The target was an OsmC family peroxiredoxin from Bacteroidota. Its binding site combined a long helix, rich in small and hydrophobic side chains, with the exposed edge of a neighbouring strand.

Target sequence: MGTNPEELIGAAHAGCFSMQLSFLLNEAGFTADNIDTAASVNFLDGTIVSIELNLTATIPNIGDEKFQEIAMAAKAKCPISRLLNAEIILTAALV

Starting minibinder: GSKSSKKKIIAKMQKMRPRFIKRVLRLFRDARRSRSPSAKAVAAVIKEMFGDEMDNVTVTVTADPDPDDGTRRVTVRIKFKF

Predicted structure:
């Protein structure tokens, strides 16, 4: 009937995270070819209890350790989770 | 070249990130009055903010079946190709 709030929250989080990630990568000297972020919003009894961010990216010349570090920083710098008081789980992989 | 073009897009994304958040939060505020699909609305915001500089922006909304105890899961995927 109306707009799905979970979809909007998921979209905001996925977009926010992706934009932050692209910036942090560039700041560290890397330029991604692709950033693919899936935000899975889990909702229980009218409350969002967790959001899982599933990231896959193609980033030339980056090693996995640096990639994970930057991805975790991007997660930490996205304000959406603070607004929701929800657990945020990041899974990140280079492809 | 494409290297210079990618740097421009990334710089614009960083500069526009606060505006993206503000625009999506406005969609939350207006949700009670809107019938637009959420993924389509967010895709429109991204396209408006970045215009023709984005070669491909894909927004996919997946609603997974409720597993058992009133838990609901919605998956939103955003893909940026640079």
């Amino acid at each position: 009937m109306g707009t799905n709030p979970e979809e909007l929250i998921g979209a905001a989080h996925a977009g926010c995270f992706s934009m932050q990630l692209s910036f942090l990568l560039n700041e560290a000297g890397f330029t991604a070819d692709n950033i693919d972020t899936a935000a899975s919003v889990n909702f229980l009894d009218g409350t969002i209890v967790s959001i899982e961010l599933n990231l896959t990216a193609t980033i030339p010349n980056i090693g996995d350790e640096k990639f994970q570090e930057i991805a975790m920083a991007a997660k930490a710098k996205c304000p959406i989770s603070r607004l929701l008081n929800a657990e945020i789980i990041l899974t990140a992989a280079l492809v | 070249g494409s290297k210079s073009s990618k740097k421009k897009i990334i710089a614009k994304m960083q500069k526009m990130r606060p505006r993206f958040i503000k625009r999506v939060l406005r969609l939350f505020r207006d949700a009670r009055r809107s019938r637009s699909p959420s993924a389509k609305a967010v895709a429109a915001v991204i396209k408006e903010m970045f215009g023709d500089e984005m070669d491909n922006v894909t927004v996919t909304v997946t609603a997974d079946p409720d597993p058992d105890d009133g838990t609901r899961r919605v998956t939103v995927r955003i893909k940026f190709k640079f």

The binder laid its first two helices against the target's helix and paired its second strand with the target's edge, from Asp33 to Phe43. All structures and effects here were computed by a prediction model and may not reflect real binding. Each step mutated the template, the best design so far. Mutated residues are always the binder's, and the residues they touch are the target's.

The first step was Gln14Lys + Arg17Met + Ile21Met + Gly70Arg. Gln14 had rested on Phe23, Arg17 had hydrogen-bonded to Gln20 and the backbone of Cys16 and Lys77, Ile21 had met Cys16 and Pro79, and Gly70 had grazed Leu44. The prediction suggested that these mutations may render the binder more potent, and the variant became the template. Met17 lay on Met19 and Phe23, and Met21 on Pro79 and Ile80, while Lys14 and Arg70 formed salt bridges with Glu27 and Asp45. Either hydrophobic packing or charge pairing could have helped.

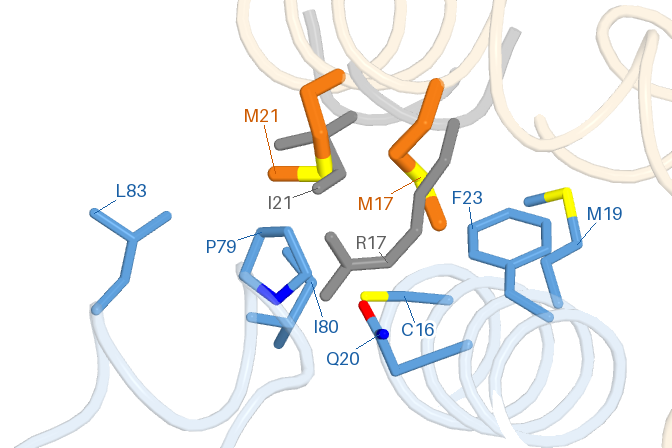
Arg17Met and Ile21Met near the target's Met19, Phe23, Pro79 and Ile80, with old side chains gray, new ones orange and target residues blue. Dashes in these pictures mark polar contacts in a single prediction; the text counts only contacts that most of the models share.

Next came Lys3Leu + Ser36Lys + Arg77Glu. Only Arg77 had made steady contacts, including a salt bridge to Asp36. Modelled with the target, the variant was seemingly a stronger binder and became the template. Leu3 reached Thr31, Lys36 brushed Thr3, and Glu77 lay against Ala38. Leucine's new packing may have helped, but the contacts did not readily explain a gain that cost a salt bridge.

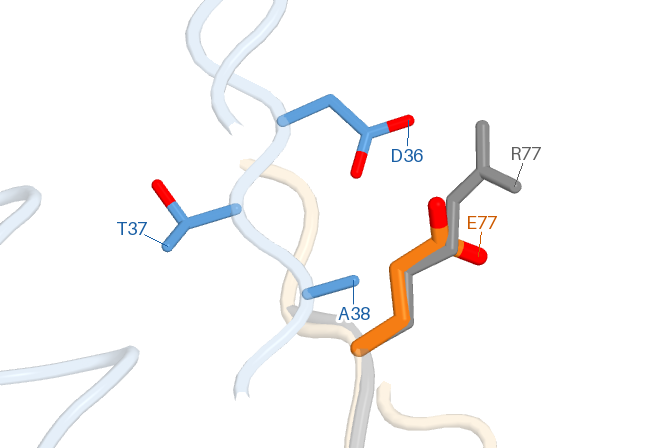
Arg77Glu beside the target's Asp36, Thr37 and Ala38.

Met17Glu + Ser38Leu + Val42Tyr replaced a methionine on Met19 and Phe23, a serine skimming Glu7 and Leu8, and a valine on Ala11 and Ala12. Built from the template, this variant was predicted to be the weaker binder. Glu17 hydrogen-bonded to Gln20, Leu38 met Glu7, and Tyr42 bonded to the Ala11 backbone, but the binder's Ile10 and Met21 lost some packing. A charge beside hydrophobic residues, or extra bulk, may have unsettled the helices.

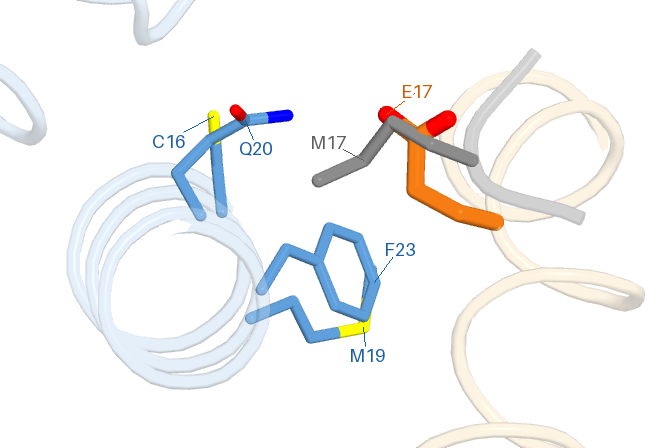
Met17Glu among the target's Met19, Gln20 and Phe23.

In Leu3Asn + Lys6Tyr + Val76Asp + Phe80Tyr, Leu3 and Lys6 had touched Thr31, with Lys6 also bridging to Asp33. Val76 had covered Glu7, Gly10 and Ala11, and Phe80 had covered Gly15, Ser18 and Met19. Adding these mutations was expected to make binding much weaker. The model could not place the variant reliably. Burying aspartate near the acidic Glu7 was one plausible cause.

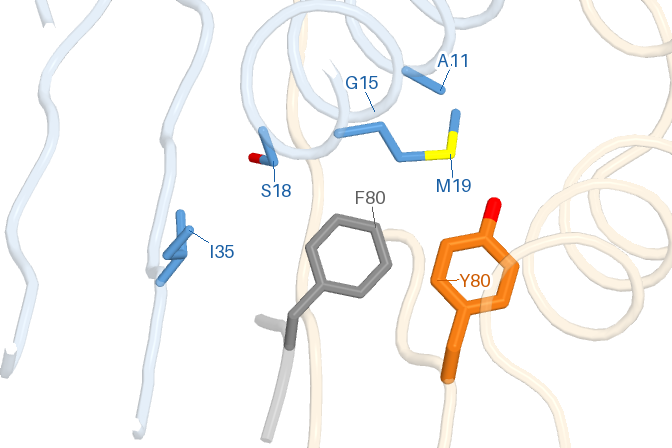
Phe80Tyr, laid onto the earlier design's pose, near the target's Gly15, Ser18 and Met19.

Lys7Arg + Phe28Tyr + Pro37Ile + Phe82Val changed two residues at the rim and two aromatics: Phe28 on Leu8, Ile9 and Ala12, and Phe82 on Ser22, Ala32 and Ile35. The variant was computed to bind more weakly than the template. Arg7 and Ile37 stayed peripheral, Tyr28 shifted to Pro5 and Ile9, and Val82 touched only Asp33. Poorer coverage of both hydrophobic patches probably mattered.

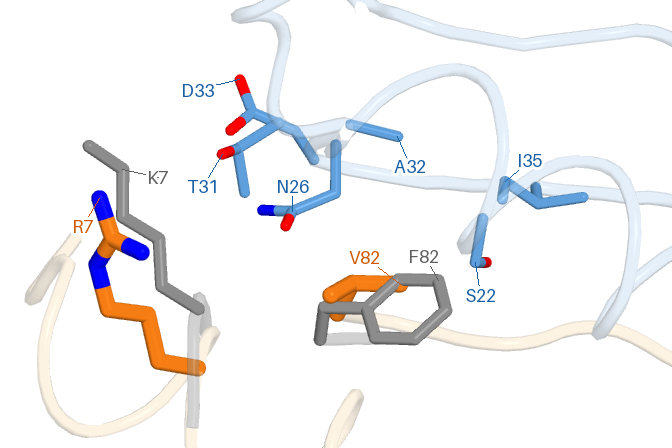
Phe82Val and Lys7Arg near the target's Asn26, Ala32, Asp33 and Ile35.

Leu3Phe + Phe50Tyr + Lys79Arg + Phe80Lys altered the contacts with Thr31 (Leu3), Asp36 (Lys79) and Met19 (both phenylalanines). By the prediction, it may leave the binder less potent. Arg79 gained a salt bridge to Asp36, but Phe3 lost steady contact, Tyr50 only grazed Ser18, and Lys80 kept just its backbone bond to Ile35. The added charge pair apparently could not repay the lost packing.

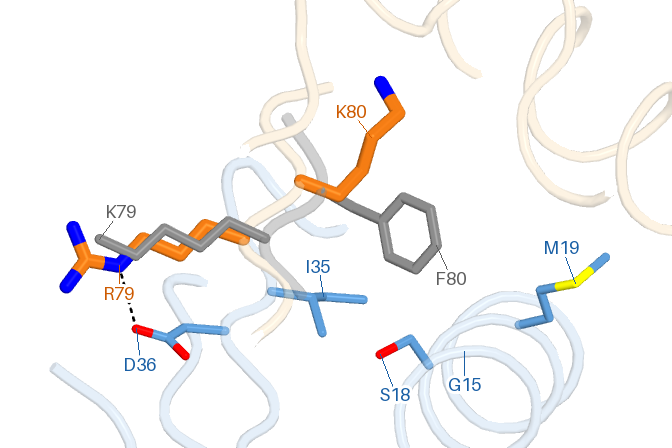
Phe80Lys and Lys79Arg near the target's Ser18, Met19, Ile35 and Asp36.

The next step, Lys6Asn + Ser38Thr + Lys79Asp, replaced the lysines at Asp33 and Asp36 and the serine near Glu7. The modelled variant seemed a weaker binder. Asn6 stayed on Thr31 without a salt bridge, Thr38 met Thr3, and Asp79 hydrogen-bonded to Asn34 while sitting close to Asp36. Losing positive charge and adding negative charge probably suited this acidic edge poorly.

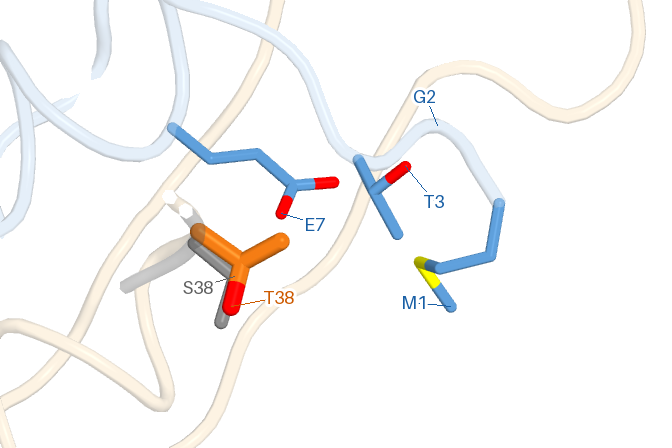
Ser38Thr near the target's Thr3 and Glu7.

Lys7Pro + Lys36Gly exchanged lysines that had only brushed the target, the former at Asn26 and Thr31, the latter at Thr3. Of variant and template, the variant was predicted to be the weaker. Pro7 made no steady contact, and Gly36 formed a backbone hydrogen bond to Thr3. Proline disrupts helices, which might explain why the binder's nearby Leu3 left Thr31.

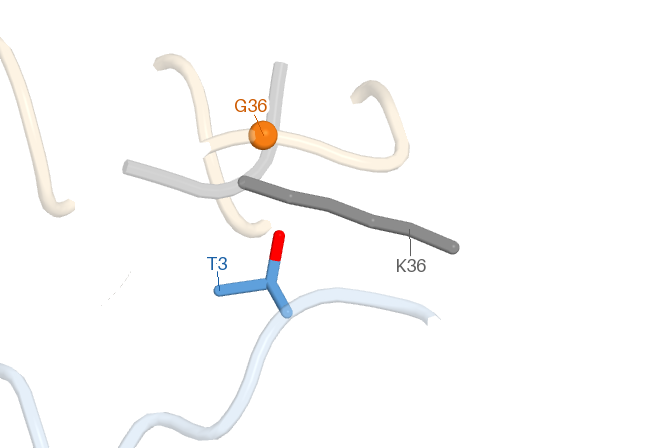
Lys36Gly beside the target's Thr3.

Pro37Gln + Ile78Tyr + Lys79His + Phe82Val followed. Pro37 had been near Leu8, Ile78 on Ala11 and Ala14, Lys79 on Asp36, and Phe82 in its patch by Ile35. Together the mutations were expected to weaken binding greatly. No trustworthy complex emerged. Tyrosine may have been too large for the space over the alanines, compounding the loss of Phe82.

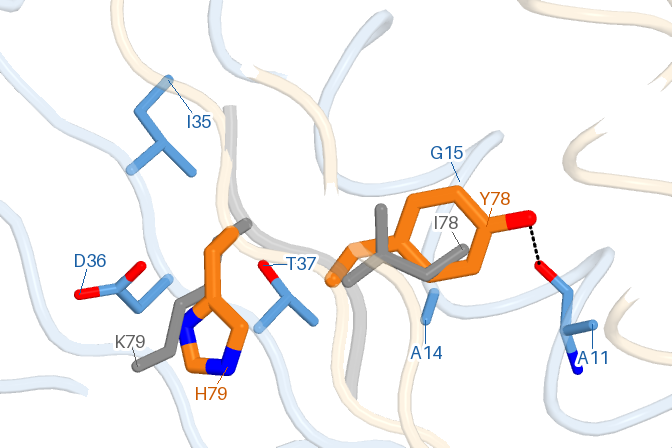
Ile78Tyr and Lys79His near the target's Ala11, Ala14 and Asp36.

Met17Ser + Ser38Thr revisited the methionine on Met19 and Phe23 and the serine skimming Glu7 and Leu8. Predicted binding was about the same as for the template, which was retained. Ser17 hydrogen-bonded to Gln20 and the Cys16 backbone, and Thr38 to Glu7. These bonds may have offset the lost packing, so position 17 did not seem to require a hydrophobic residue.

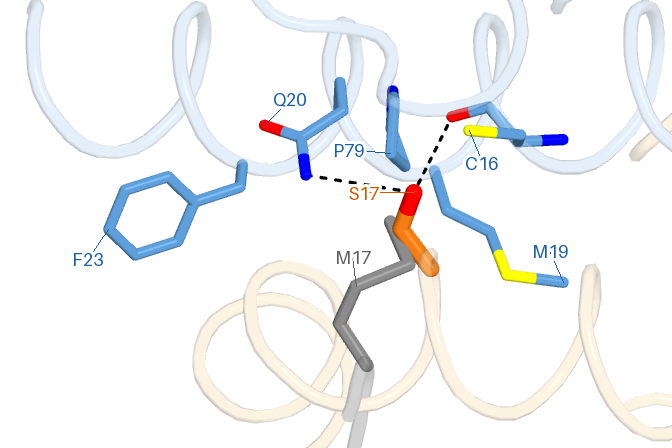
Met17Ser among the target's Cys16, Met19, Gln20 and Phe23.

Leu3Met + Lys6Leu + Lys7Gly + Phe28Ile changed three residues around Thr31, including the partner of Asp33, and the ring over Leu8, Ile9 and Ala12. The model indicated that this may render the binder less potent. Met3 and Gly7 had no steady contacts, Leu6 kept only Thr31, and Ile28 only Leu8. The first helix probably lost grip at both ends.

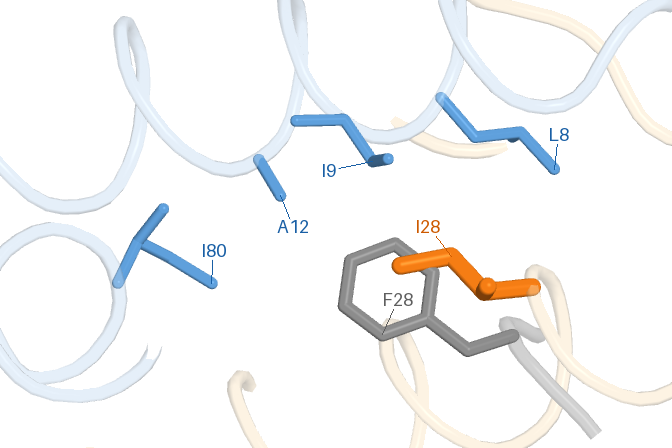
Phe28Ile near the target's Leu8, Ile9, Ala12 and Ile80.

In Phe20Met + Lys79Arg + Phe82Asn, Phe20 had rested on Cys16 and Met19, Lys79 on Asp36, and Phe82 on Ser22, Ala32 and Ile35. In the modelled complex, the variant appeared a far weaker binder. Met20 kept only Cys16, Arg79 stayed on Asp36, and Asn82 traded packing for a hydrogen bond to the Ala32 backbone. The binder's Leu3 and Lys6 also let go, suggesting that the rings had helped seat the first helix.

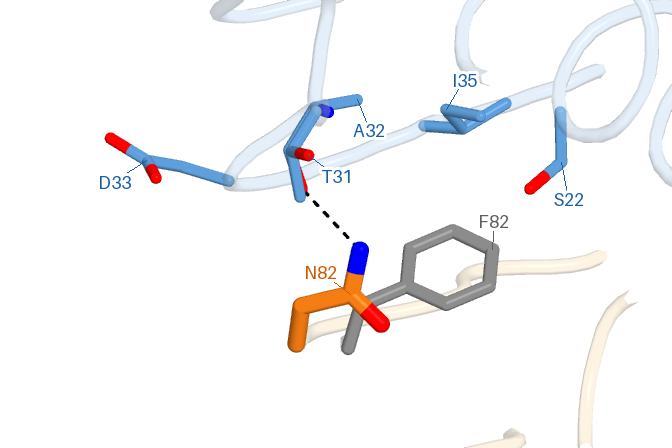
Phe82Asn near the target's Ser22, Ala32, Asp33 and Ile35.

Pro37Leu + Ile46Leu + Val76Glu replaced light contacts with Leu8 and Gly15, plus the valine over Glu7, Gly10 and Ala11. This variant of the template was computed to be the weaker binder. Leu37 reached Pro5 and Ile9, and Leu46 met Met1. Glu76 kept the strand pairing but lay close to Glu7, so repulsion and the cost of burying a charge were likely culprits.

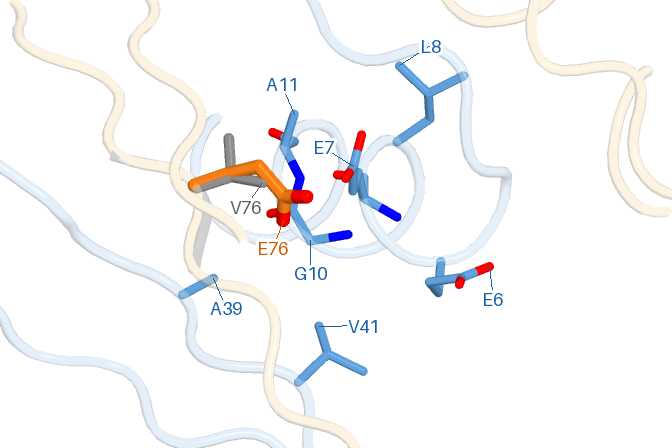
Val76Glu near the target's Glu7, Gly10 and Ala11.

Thr75Gln + Lys79Arg altered a threonine hydrogen-bonded to Ser40 and the lysine on Asp36. Adding them was expected to make little difference to binding, and the template stayed. Gln75 preserved the hydrogen bond and touched Ala38, while Arg79 remained on Asp36. Both substitutes evidently did similar jobs, making Arg79 an unlikely cause of the earlier losses.

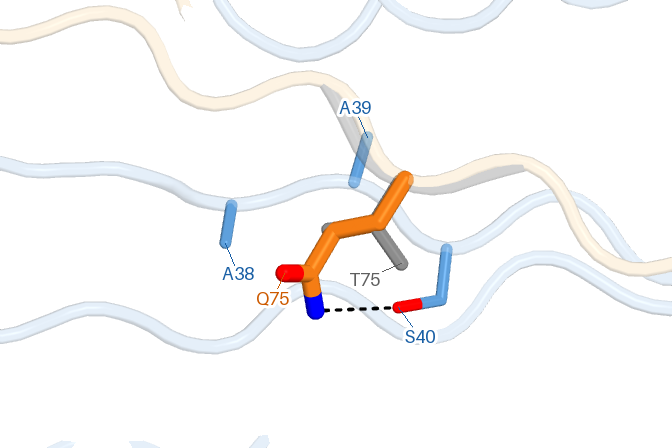
Thr75Gln beside the target's Ala38, Ala39 and Ser40.

Lys14Gln + Arg70Gly restored two starting residues in place of the salt bridges to Glu27 and Asp45. The variant was predicted to bind about as well as the template, which was kept. Gln14 still lay on Phe23 and hydrogen-bonded to Glu27, and Gly70 retained the backbone bond to Asp45. The bridges seemed dispensable, pointing to the methionines as the likelier source of the first step's gain.

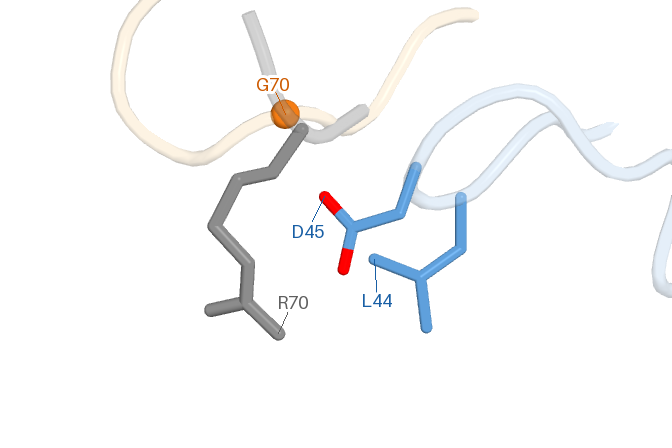
Arg70Gly beside the target's Leu44 and Asp45.

Asn56Ser + Lys81Arg changed a residue with no steady contact and a lysine that had grazed Asp33 and Asn34. The prediction suggested that the pair may render the binder more potent, and it was carried into the template. Ser56 remained off the interface, whereas Arg81 lay on Asn34 and formed a salt bridge with Asp36. Arginine's reach was the likelier explanation, though it was not tested alone.

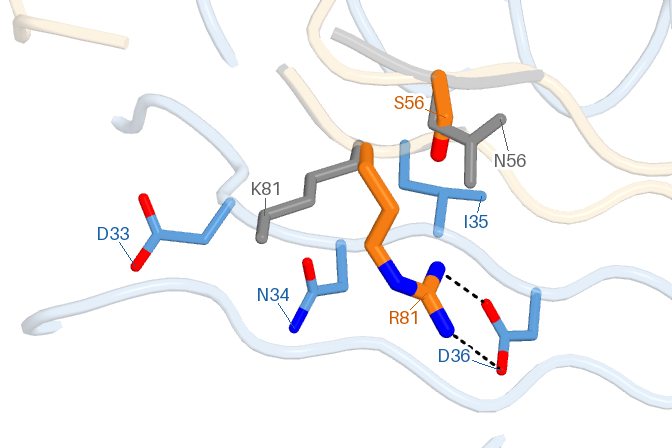
Lys81Arg and Asn56Ser, with the target's Asp33, Asn34 and Asp36.

Leu27Met + Ala39Glu + Val42Leu replaced residues touching Leu8, Glu7 and Ala11, respectively. Modelled with the target, it was seemingly a much weaker binder. Met27 stayed on Leu8, Leu42 met Leu8 and Ala11, and Glu39 made no steady contact. Glu7 may have repelled the new glutamate, and leucine may have crowded a close fit.

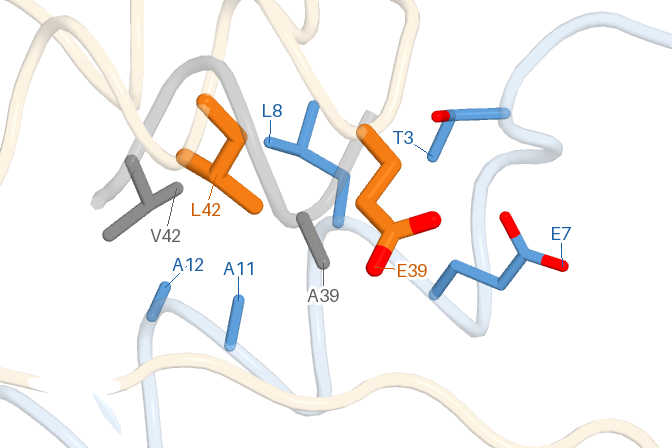
Val42Leu and Ala39Glu near the target's Glu7, Leu8 and Ala11.

In Ile10Phe + Phe20Gly + Phe50His, Ile10 had sat on Ser22, Phe23 and Asn26, and both phenylalanines on Met19. Against the template, the variant was predicted to be far weaker. The binder shifted position, and although His50 still met Met19, Phe10 and Gly20 had no steady contacts. A bulge at one position and a cavity at another probably dislodged the first helix.

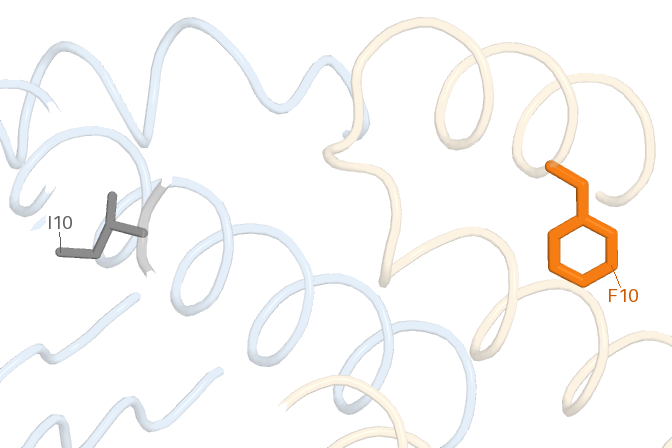
Ile10Phe, with the old binder laid onto the new pose and no target residue close enough to draw.

Lys15Arg + Lys79Thr exchanged a lysine without steady contacts and the one on Asp36. The pair was expected to leave binding about the same, so the template stood. Arg15 stayed off the interface and Thr79 touched Asp36, suggesting that position 79 did not need a positive charge. The binder's Arg81 lost its salt bridge without evident cost, casting some doubt on that bridge's importance.

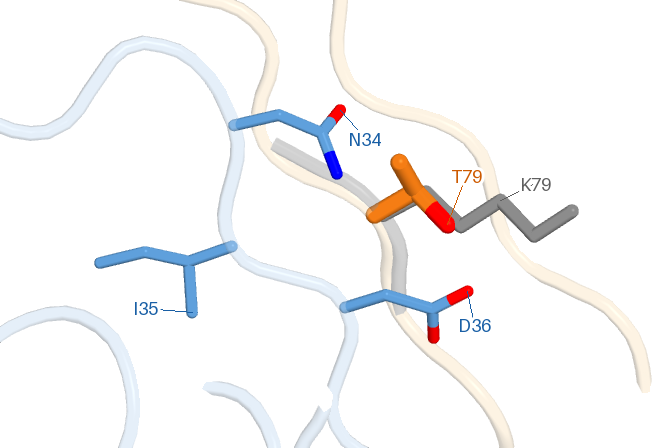
Lys79Thr beside the target's Asn34, Ile35 and Asp36.

The best design carried Lys3Leu + Gln14Lys + Arg17Met + Ile21Met + Ser36Lys + Asn56Ser + Gly70Arg + Arg77Glu + Lys81Arg. It had a confidently modelled interface and was predicted to bind far better than the starting design.

Final sequence: GSLSSKKKIIAKMKKMMPRFMKRVLRLFRDARRSRKPSAKAVAAVIKEMFGDEMDSVTVTVTADPDPDDRTRRVTVEIKFRF

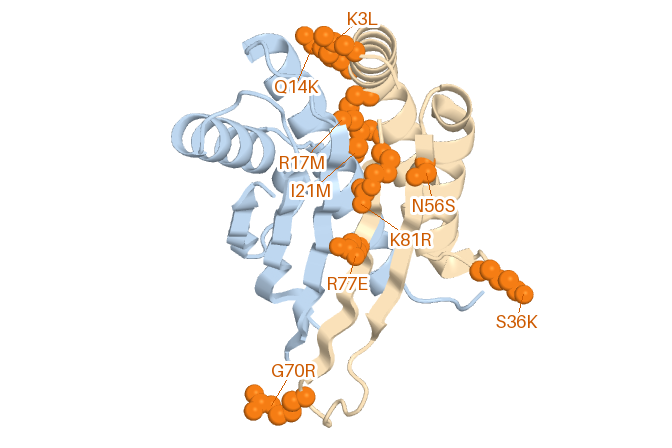
The final complex, with the target pale blue, the binder pale orange and side chains that differ from the start as orange spheres.

Although mutations always came in groups, the predictions favored a consistent arrangement: a paired strand with snug hydrophobic residues facing the target's helix. The binder's Val76 and Ile78 suited the shallow surface around the target's Gly10, Ala11 and Ala14, with the binder's small Ala39 and Val42 alongside. Among the binder's aromatics, Phe20, Phe50 and Phe80 surrounded the target's Met19, Phe28 covered its Leu8 and Ile9, and Phe82 covered its Ala32 and Ile35. The binder's Leu3, Ile10 and Met21 extended this packing.

At the rim, the predictions favored the binder's Lys6 and, more tentatively, Arg81 facing the target's Asp33 and Asp36, while binder positions 14, 17, 70, 75 and 79 tolerated some variety. They disfavored shrinking the aromatics or making them polar, adding bulk over the target's alanines, interrupting the first helix with proline or glycine, and placing acids near the target's Glu7.